Substitutions in a minibinder against a DUF4176 domain-containing protein

A tyrosine on one helix of the target, a DUF4176 domain-containing protein, was the landmark of this binding site. Charged side chains flanked it, and the rest of the site took in a phenylalanine on a strand and several loop residues.

The target sequence was: MTKEEMFKEMEKMAPVLERNGVDIVLGKRIPGSFTRGYFFNGEAGLWEVYSCGERNDYFIEKQTGSEQEAVEELYQIAKYEYESTLRYLERERQRKERMQNGQR

The starting minibinder, 82 residues long, was: GDRDRDRDRDRDRDFAIELMYSVVRRALKRLAPADRLDELYDRAEDMLRDDPDRFDQLVDLIKDNPDMEPAELMARIEAILQ

Computed backbone of the complex, before any changes:
């Protein structure tokens, strides 16, 4: 999968992720609660994939000399979290449907 | 199930909890006075631990009412938090 193709796929995922509290940032370091991104770390001389926890804790997920590898790592994180978000939303839809139908 | 299936189920549950908390924290940051955020974050965290069904109501309130007036939404959030 090319870098451009992965960007397009992440752009499709982003509205769902953002509505559910997760930000995806491409090519820039903008730390924030539940943010995932990648950028070129000039101090390290490497591409860096990062994530931030709920209290803005910064985690380095990967550092690599290849932008392609960095984008692949972020894409896998985003895809996993997107699929987990969809499963959560489906469970919530089913729970609400059972409550509307008066089921216990 | 095998160990990978159990680990994936645990990750999905943990991730859903993080999403719910993120929804609430982001709403509080947008709506509440800055000098009350630490208190409100702590109350939300306590509720998620101690009364998860009530926390789900809080999450639903926020997600189901994107167009509610900010002051009204904040008042309803505070009523759920106490």
């Amino acid at each position: 999968m090319t870098k451009e193709e992965m960007f397009k796929e992440m752009e499709k995922m982003a509205p769902v992720l953002e509505r559910n509290g997760v930000d995806i940032v491409l090519g820039k370091r903008i730390p924030g609660s539940f943010t995932r991104g990648y950028f070129f770390n000039g101090e390290a001389g490497l591409w860096e994939v990062y994530s931030c926890g709920e209290r803005n804790d910064y985690f380095i997920e990967k550092q690599t000399g290849s932008e392609q590898e960095a984008v692949e790592e972020l894409y896998q994180i985003a895809k996993y979290e997107y699929e987990s978000t969809l499963r959560y939303l489906e469970r919530e839809r089913q729970r609400k449907e059972r409550m509307q139908n008066g089921q216990r | 199930g095998d160990r990978d299936r159990d680990r994936d189920r645990d990750r999905d549950r943990d991730f859903a909890i993080e999403l719910m908390y993120s929804v609430v924290r982001r709403a509080l940051k947008r709506l509440a006075p800055a000098d009350r955020l630490d208190e409100l974050y702590d109350r939300a965290e306590d509720m998620l631990r101690d009364d998860p069904d009530r926390f789900d109501q809080l999450v639903d309130l926020i997600k189901d009412n994107p167009d509610m007036e900010p002051a009204e939404l904040m008042a309803r959030i505070e009523a759920i938090l106490q």

The structures and effects here are all computational: a prediction of the interface, not an assay, decided each outcome.

The binder laid its first helix across the site, with A16 and M20 against that tyrosine, target Y88. Its second helix reached target R55, and its third approached target N20, E92 and K96. Each trial was made on the running best, initially the starting design.

Trial 1 was L19W, and per the model, binding moved downward. Binder L19, on the first helix, had rested against target N20 and T85. The tryptophan variant could not be placed reliably, so crowding by the large ring was only a plausible explanation.

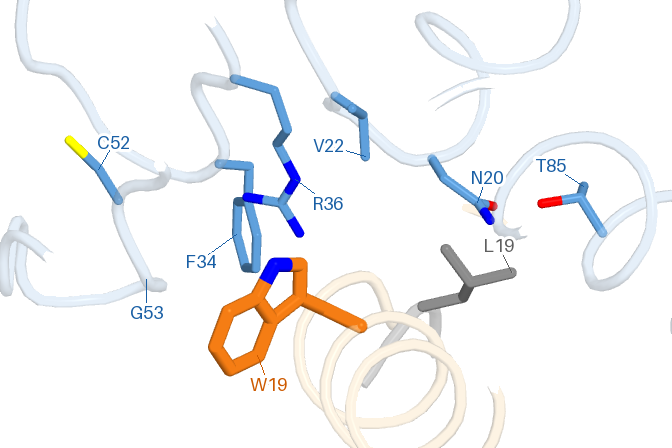
L19W, with the old side chain in gray, the new one in orange, and target residues including N20, F34 and T85 in blue. These views use one predicted model apiece and draw its polar contacts as dashes; a bond that most other predictions lack is treated as absent in the text.

With D56Q in trial 2, predicted affinity went sharply up. On the third helix, binder D56 had held its negative charge close to target E92. The neutral glutamine only grazed target Y88, E92 and R95, so the gain probably came from relief of repulsion. D56Q was carried forward.

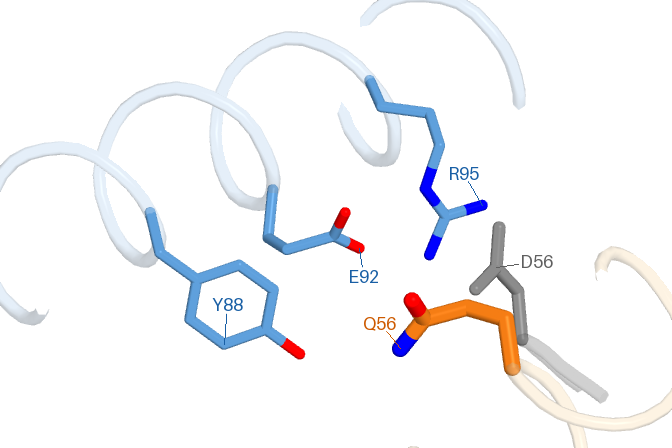
D56Q beside target Y88, E92 and R95.

After E18N in trial 3, predicted binding was much weaker. Binder E18 lay against target F34 from the first helix, and so did the shorter, uncharged asparagine. The contacts did not explain so large a loss.

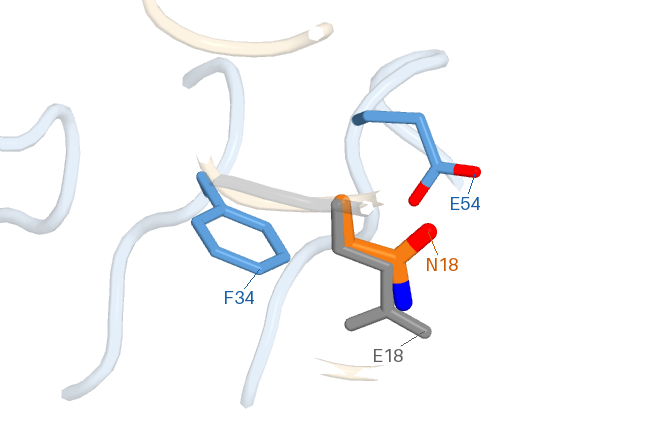
E18N with target F34 and E54.

Judged against the running best, R26Y in trial 4 greatly diminished predicted binding. Binder R26, further along the first helix, had formed a salt bridge with target D23 and hydrogen bonds to the backbone of target G21, S33 and F34. The variant had no dependable pose, presumably because tyrosine could supply neither the charge nor the array of donors.

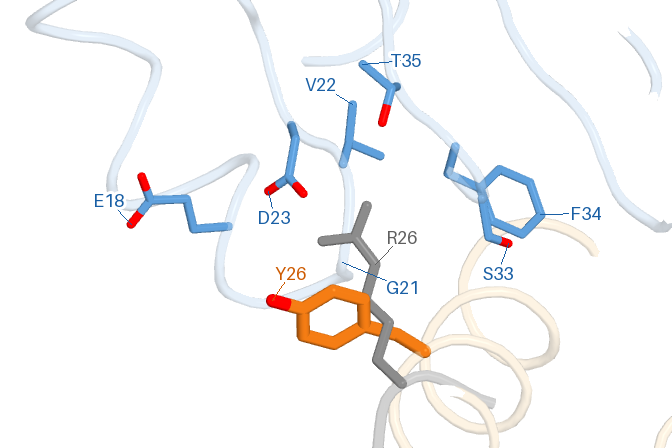
R26Y among target G21, D23, S33 and F34.

Trial 5 introduced E18P, and modelled binding deteriorated severely. The glutamate had leaned on target F34, whereas the proline variant's placement was uncertain. Proline lacks a backbone amide hydrogen and likely disturbed the first helix.

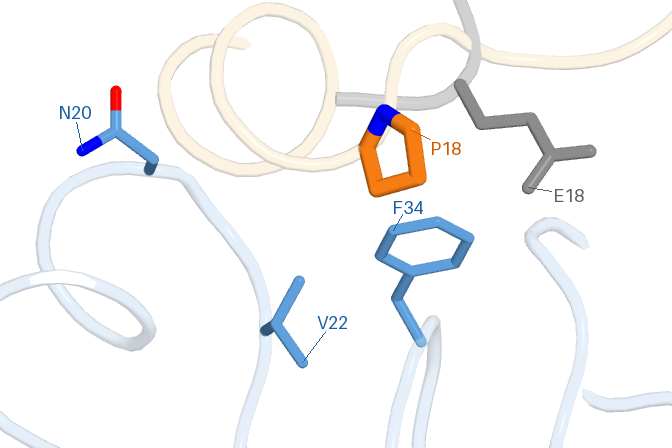
E18P laid onto the earlier design's pose, with target N20, V22 and F34.

Y21K, in trial 6, moved computed binding upward. Binder Y21 on the first helix had simply rested on target E54, while lysine formed a salt bridge with it, apparently a better use of an acidic neighbor. Elsewhere, binder Q56 settled against target R95, and binder E45 came near the like charge of target E54. Y21K joined D56Q in the running best.

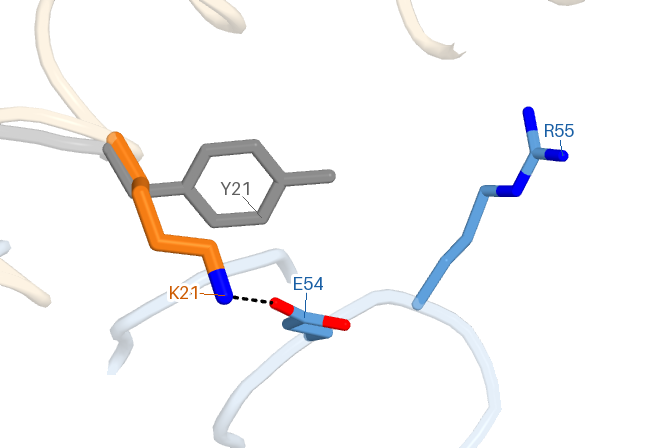
Y21K beside target E54 and R55.

For A16Y in trial 7, predicted affinity was down. Binder A16 had touched only target Y88. Tyrosine reached target R87 and R91 as well, and binder K21 added packing against target E54, but the wider contact brought no benefit.

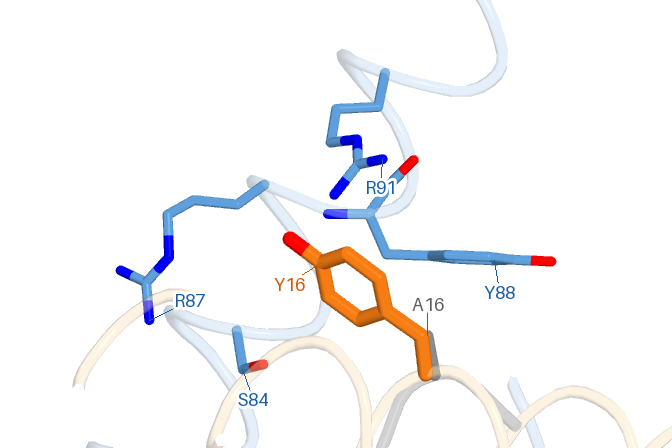
A16Y with target S84, R87, Y88 and R91.

Binding after A16F, in trial 8, was also predicted to be weaker. Phenylalanine spread from target Y88 to R87 and R91 just as tyrosine had, so the hydroxyl was unlikely to be the problem. Both results suggested that the helices fitted together better with a small residue here.

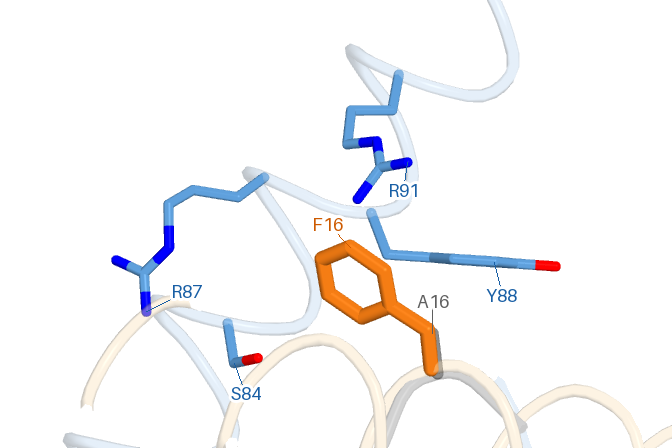
A16F with target S84, R87, Y88 and R91.

In trial 9, R26N conferred far poorer predicted binding than the running best. Asparagine scarcely reached target G21, giving up the arginine's backbone hydrogen bonds and its salt bridge to target D23. Taken with R26Y, this implied that polarity was insufficient without reach and positive charge.

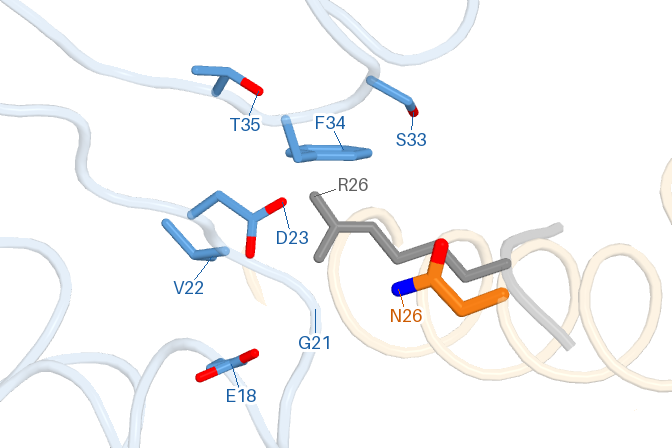
R26N among target G21, D23, S33 and F34.

With K63L in trial 10, computed binding deteriorated sharply. Binder K63, on the third helix, had donated a hydrogen bond to target N20, which a leucine side chain cannot do. A hydrophobic group may have been unsuited to this polar spot, though there was no trustworthy pose to inspect.

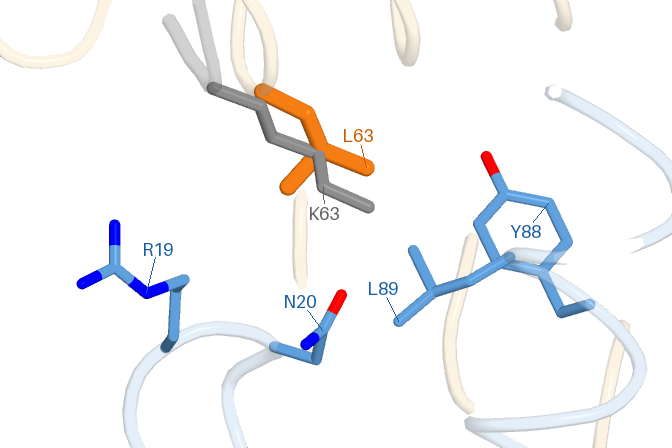
K63L near target R19, N20, Y88 and L89.

Trial 11 was D12Y, and per the model, binding moved steeply downward. Early in the first helix, binder D12 had hydrogen-bonded to target S84 and paired with target R87. The variant could not be positioned with confidence, perhaps because a bulky neutral ring had replaced a compact charged anchor.

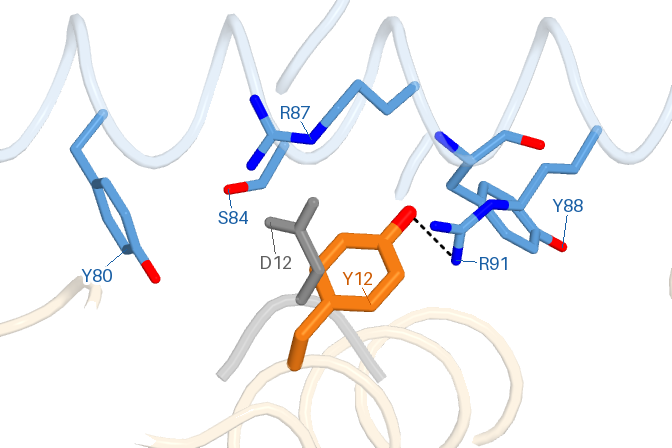
D12Y with target Y80, S84, R87, Y88 and R91.

L19P, in trial 12, sent predicted affinity far down. Binder L19 had nestled among target N20, T85 and Y88, and no reliable arrangement emerged for proline. It probably both removed that packing and distorted the helix.

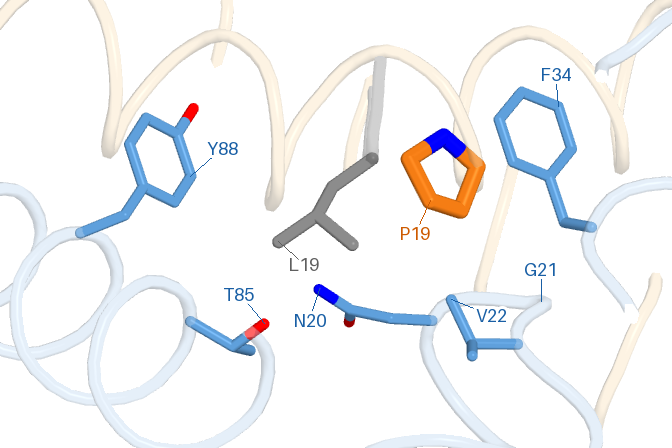
L19P among target N20, V22, T85 and Y88.

After Q56Y in trial 13, modelled binding was weaker. By then binder Q56 was hydrogen-bonding to target E92 and lying against target R95, whereas tyrosine kept no stable contact with the target. A flexible amide seemed to suit this charged patch better than either an acid or a ring.

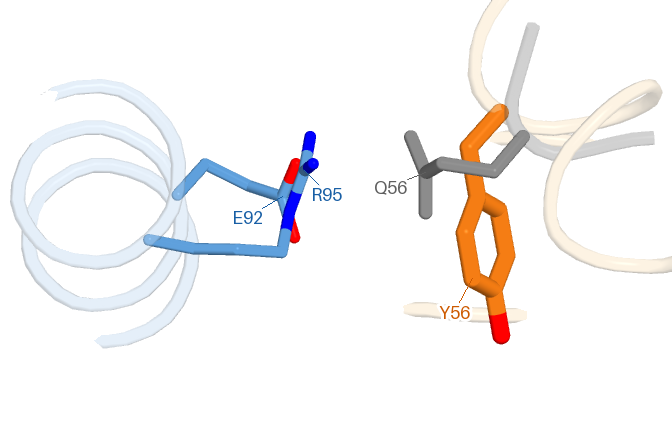
Q56Y beside target E92 and R95.

Judged against the running best, E45I in trial 14 improved predicted binding. Binder E45, on the second helix, had sat near the like-charged target E54, which isoleucine only brushed. Binder Y41 now hydrogen-bonded to target E54 and lay against it and target R55. Meanwhile, binder R26, Q56 and K63 lost their hydrogen bonds to target S33, E92 and N20, respectively. Reduced repulsion and the new Y41 contacts apparently outweighed those losses, and E45I was carried forward.

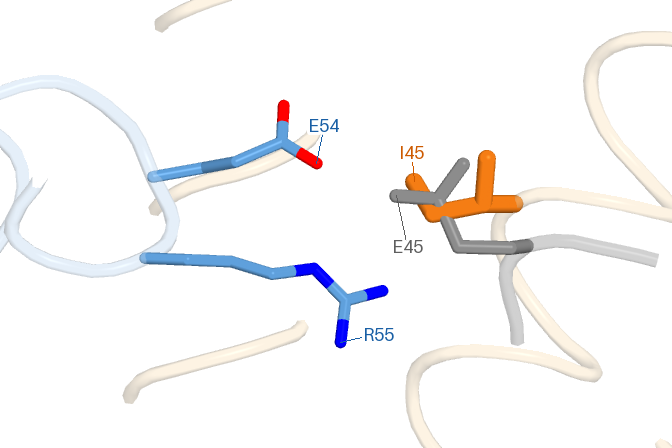
E45I beside target E54 and R55.

In trial 15, L19T moved computed binding downward. Leucine had packed against target T85 and Y88, while threonine only skimmed target N20, V22 and Y88. Binder V23, R26 and Q56 regained contacts, but these seemingly could not make up for the lost hydrophobic bulk.

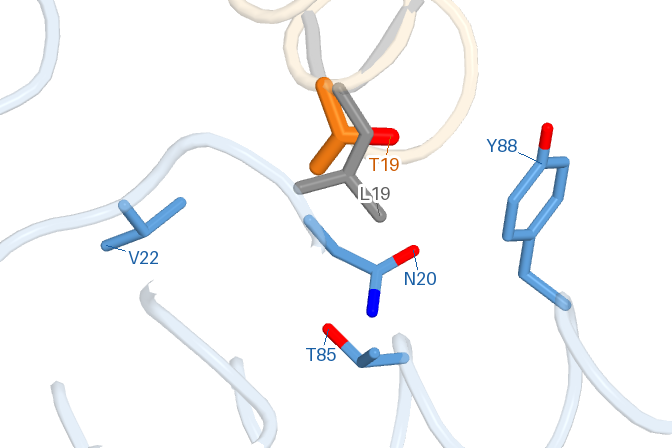
L19T with target N20, V22, T85 and Y88.

For L19F in trial 16, predicted affinity was down by a wide margin. The ring kept leucine's contacts with target T85 and Y88 and added target V22 and S84, and binder K63 recovered its bond to target N20. However, binder D12 lost its hydrogen bond to target S84, and binder F15 left target V22. As with tryptophan, the ring may have been too large to fit without disturbing its neighbors.

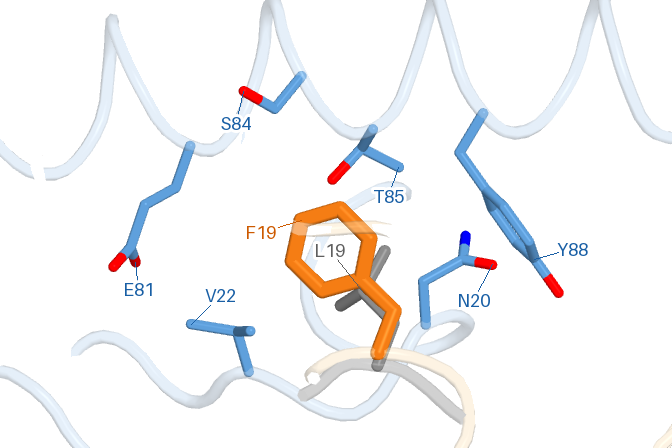
L19F among target V22, S84, T85 and Y88.

Binding after D12E, in trial 17, was predicted to be weaker. Glutamate retained the bonds to target S84 and R87 and added a salt bridge to target R91, but lacked the aspartate's hydrogen bonds to target Y80. Side-chain length therefore appeared to matter alongside charge.

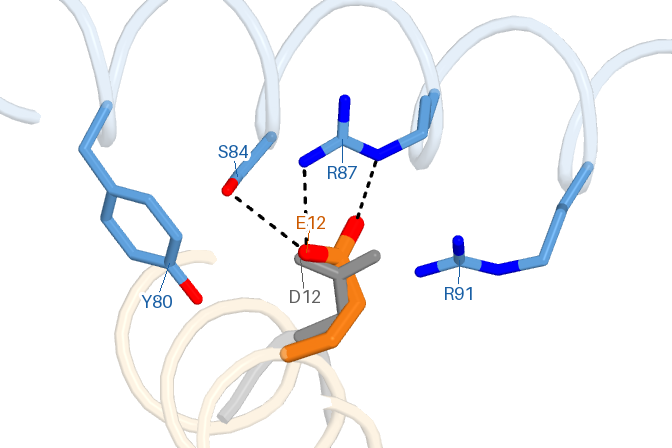
D12E with target Y80, S84, R87 and R91.

E18F, in trial 18, conferred essentially no change in predicted binding. Phenylalanine kept the contact with target F34, added target V22 and R36, and removed a negative charge near target E54, while binder R25 also met target F34. The contacts did not explain why this brought no gain, and the substitution was not kept.

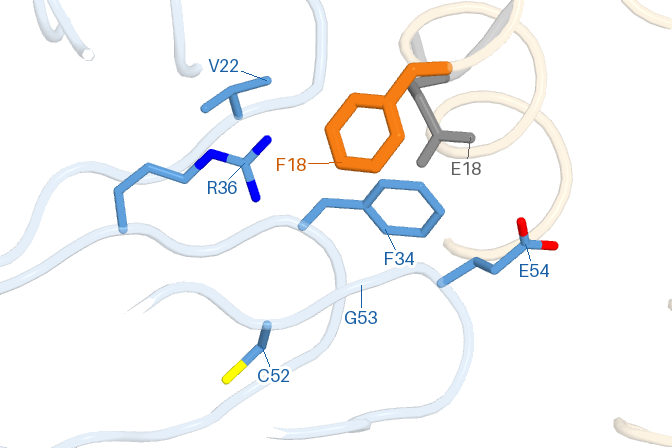
E18F among target V22, F34, R36 and E54.

The best design in the series was D56Q+Y21K+E45I, predicted to bind far better than the start and modelled with a confident interface.

Its sequence was: GDRDRDRDRDRDRDFAIELMKSVVRRALKRLAPADRLDELYDRAIDMLRDDPDRFQQLVDLIKDNPDMEPAELMARIEAILQ

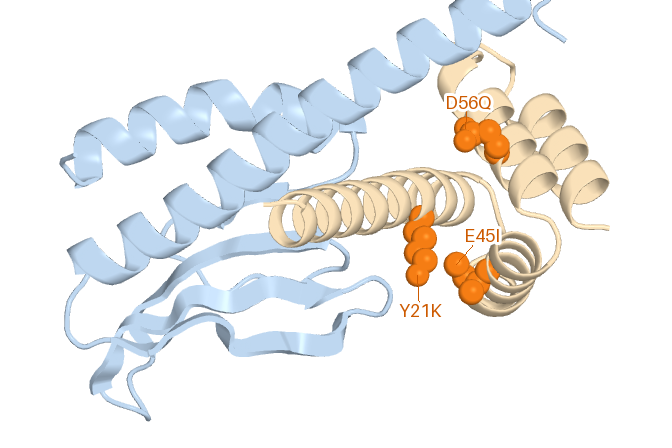
The whole final complex, with the target in pale blue, the binder in pale orange, and the side chains of D56Q+Y21K+E45I as orange spheres.

The predictions favored an interface carried by the binder's first helix. It did best with a short acid at position 12 for target Y80, S84 and R87, a small residue at 16 against target Y88, leucine at 19 against target T85 and Y88, and arginine at 26 for target D23 and the nearby backbone. Binder position 18, over target F34, accepted glutamate or phenylalanine but not asparagine. Binder F15, M20, S22 and R25 also made contacts but were never varied.

Around that helix, the predictions favored attention to the target's acids: lysine at binder position 21 to pair with target E54, uncharged isoleucine at 45 beside it, and glutamine at 56 near target E92. Lysine was preferred to leucine at binder position 63, although its hydrogen bond was absent from the best design. The things to avoid were proline in the first helix, aromatic rings at binder positions 12, 16, 19, 26 and 56, smaller side chains at 19 and 26, and acids at 45 and 56.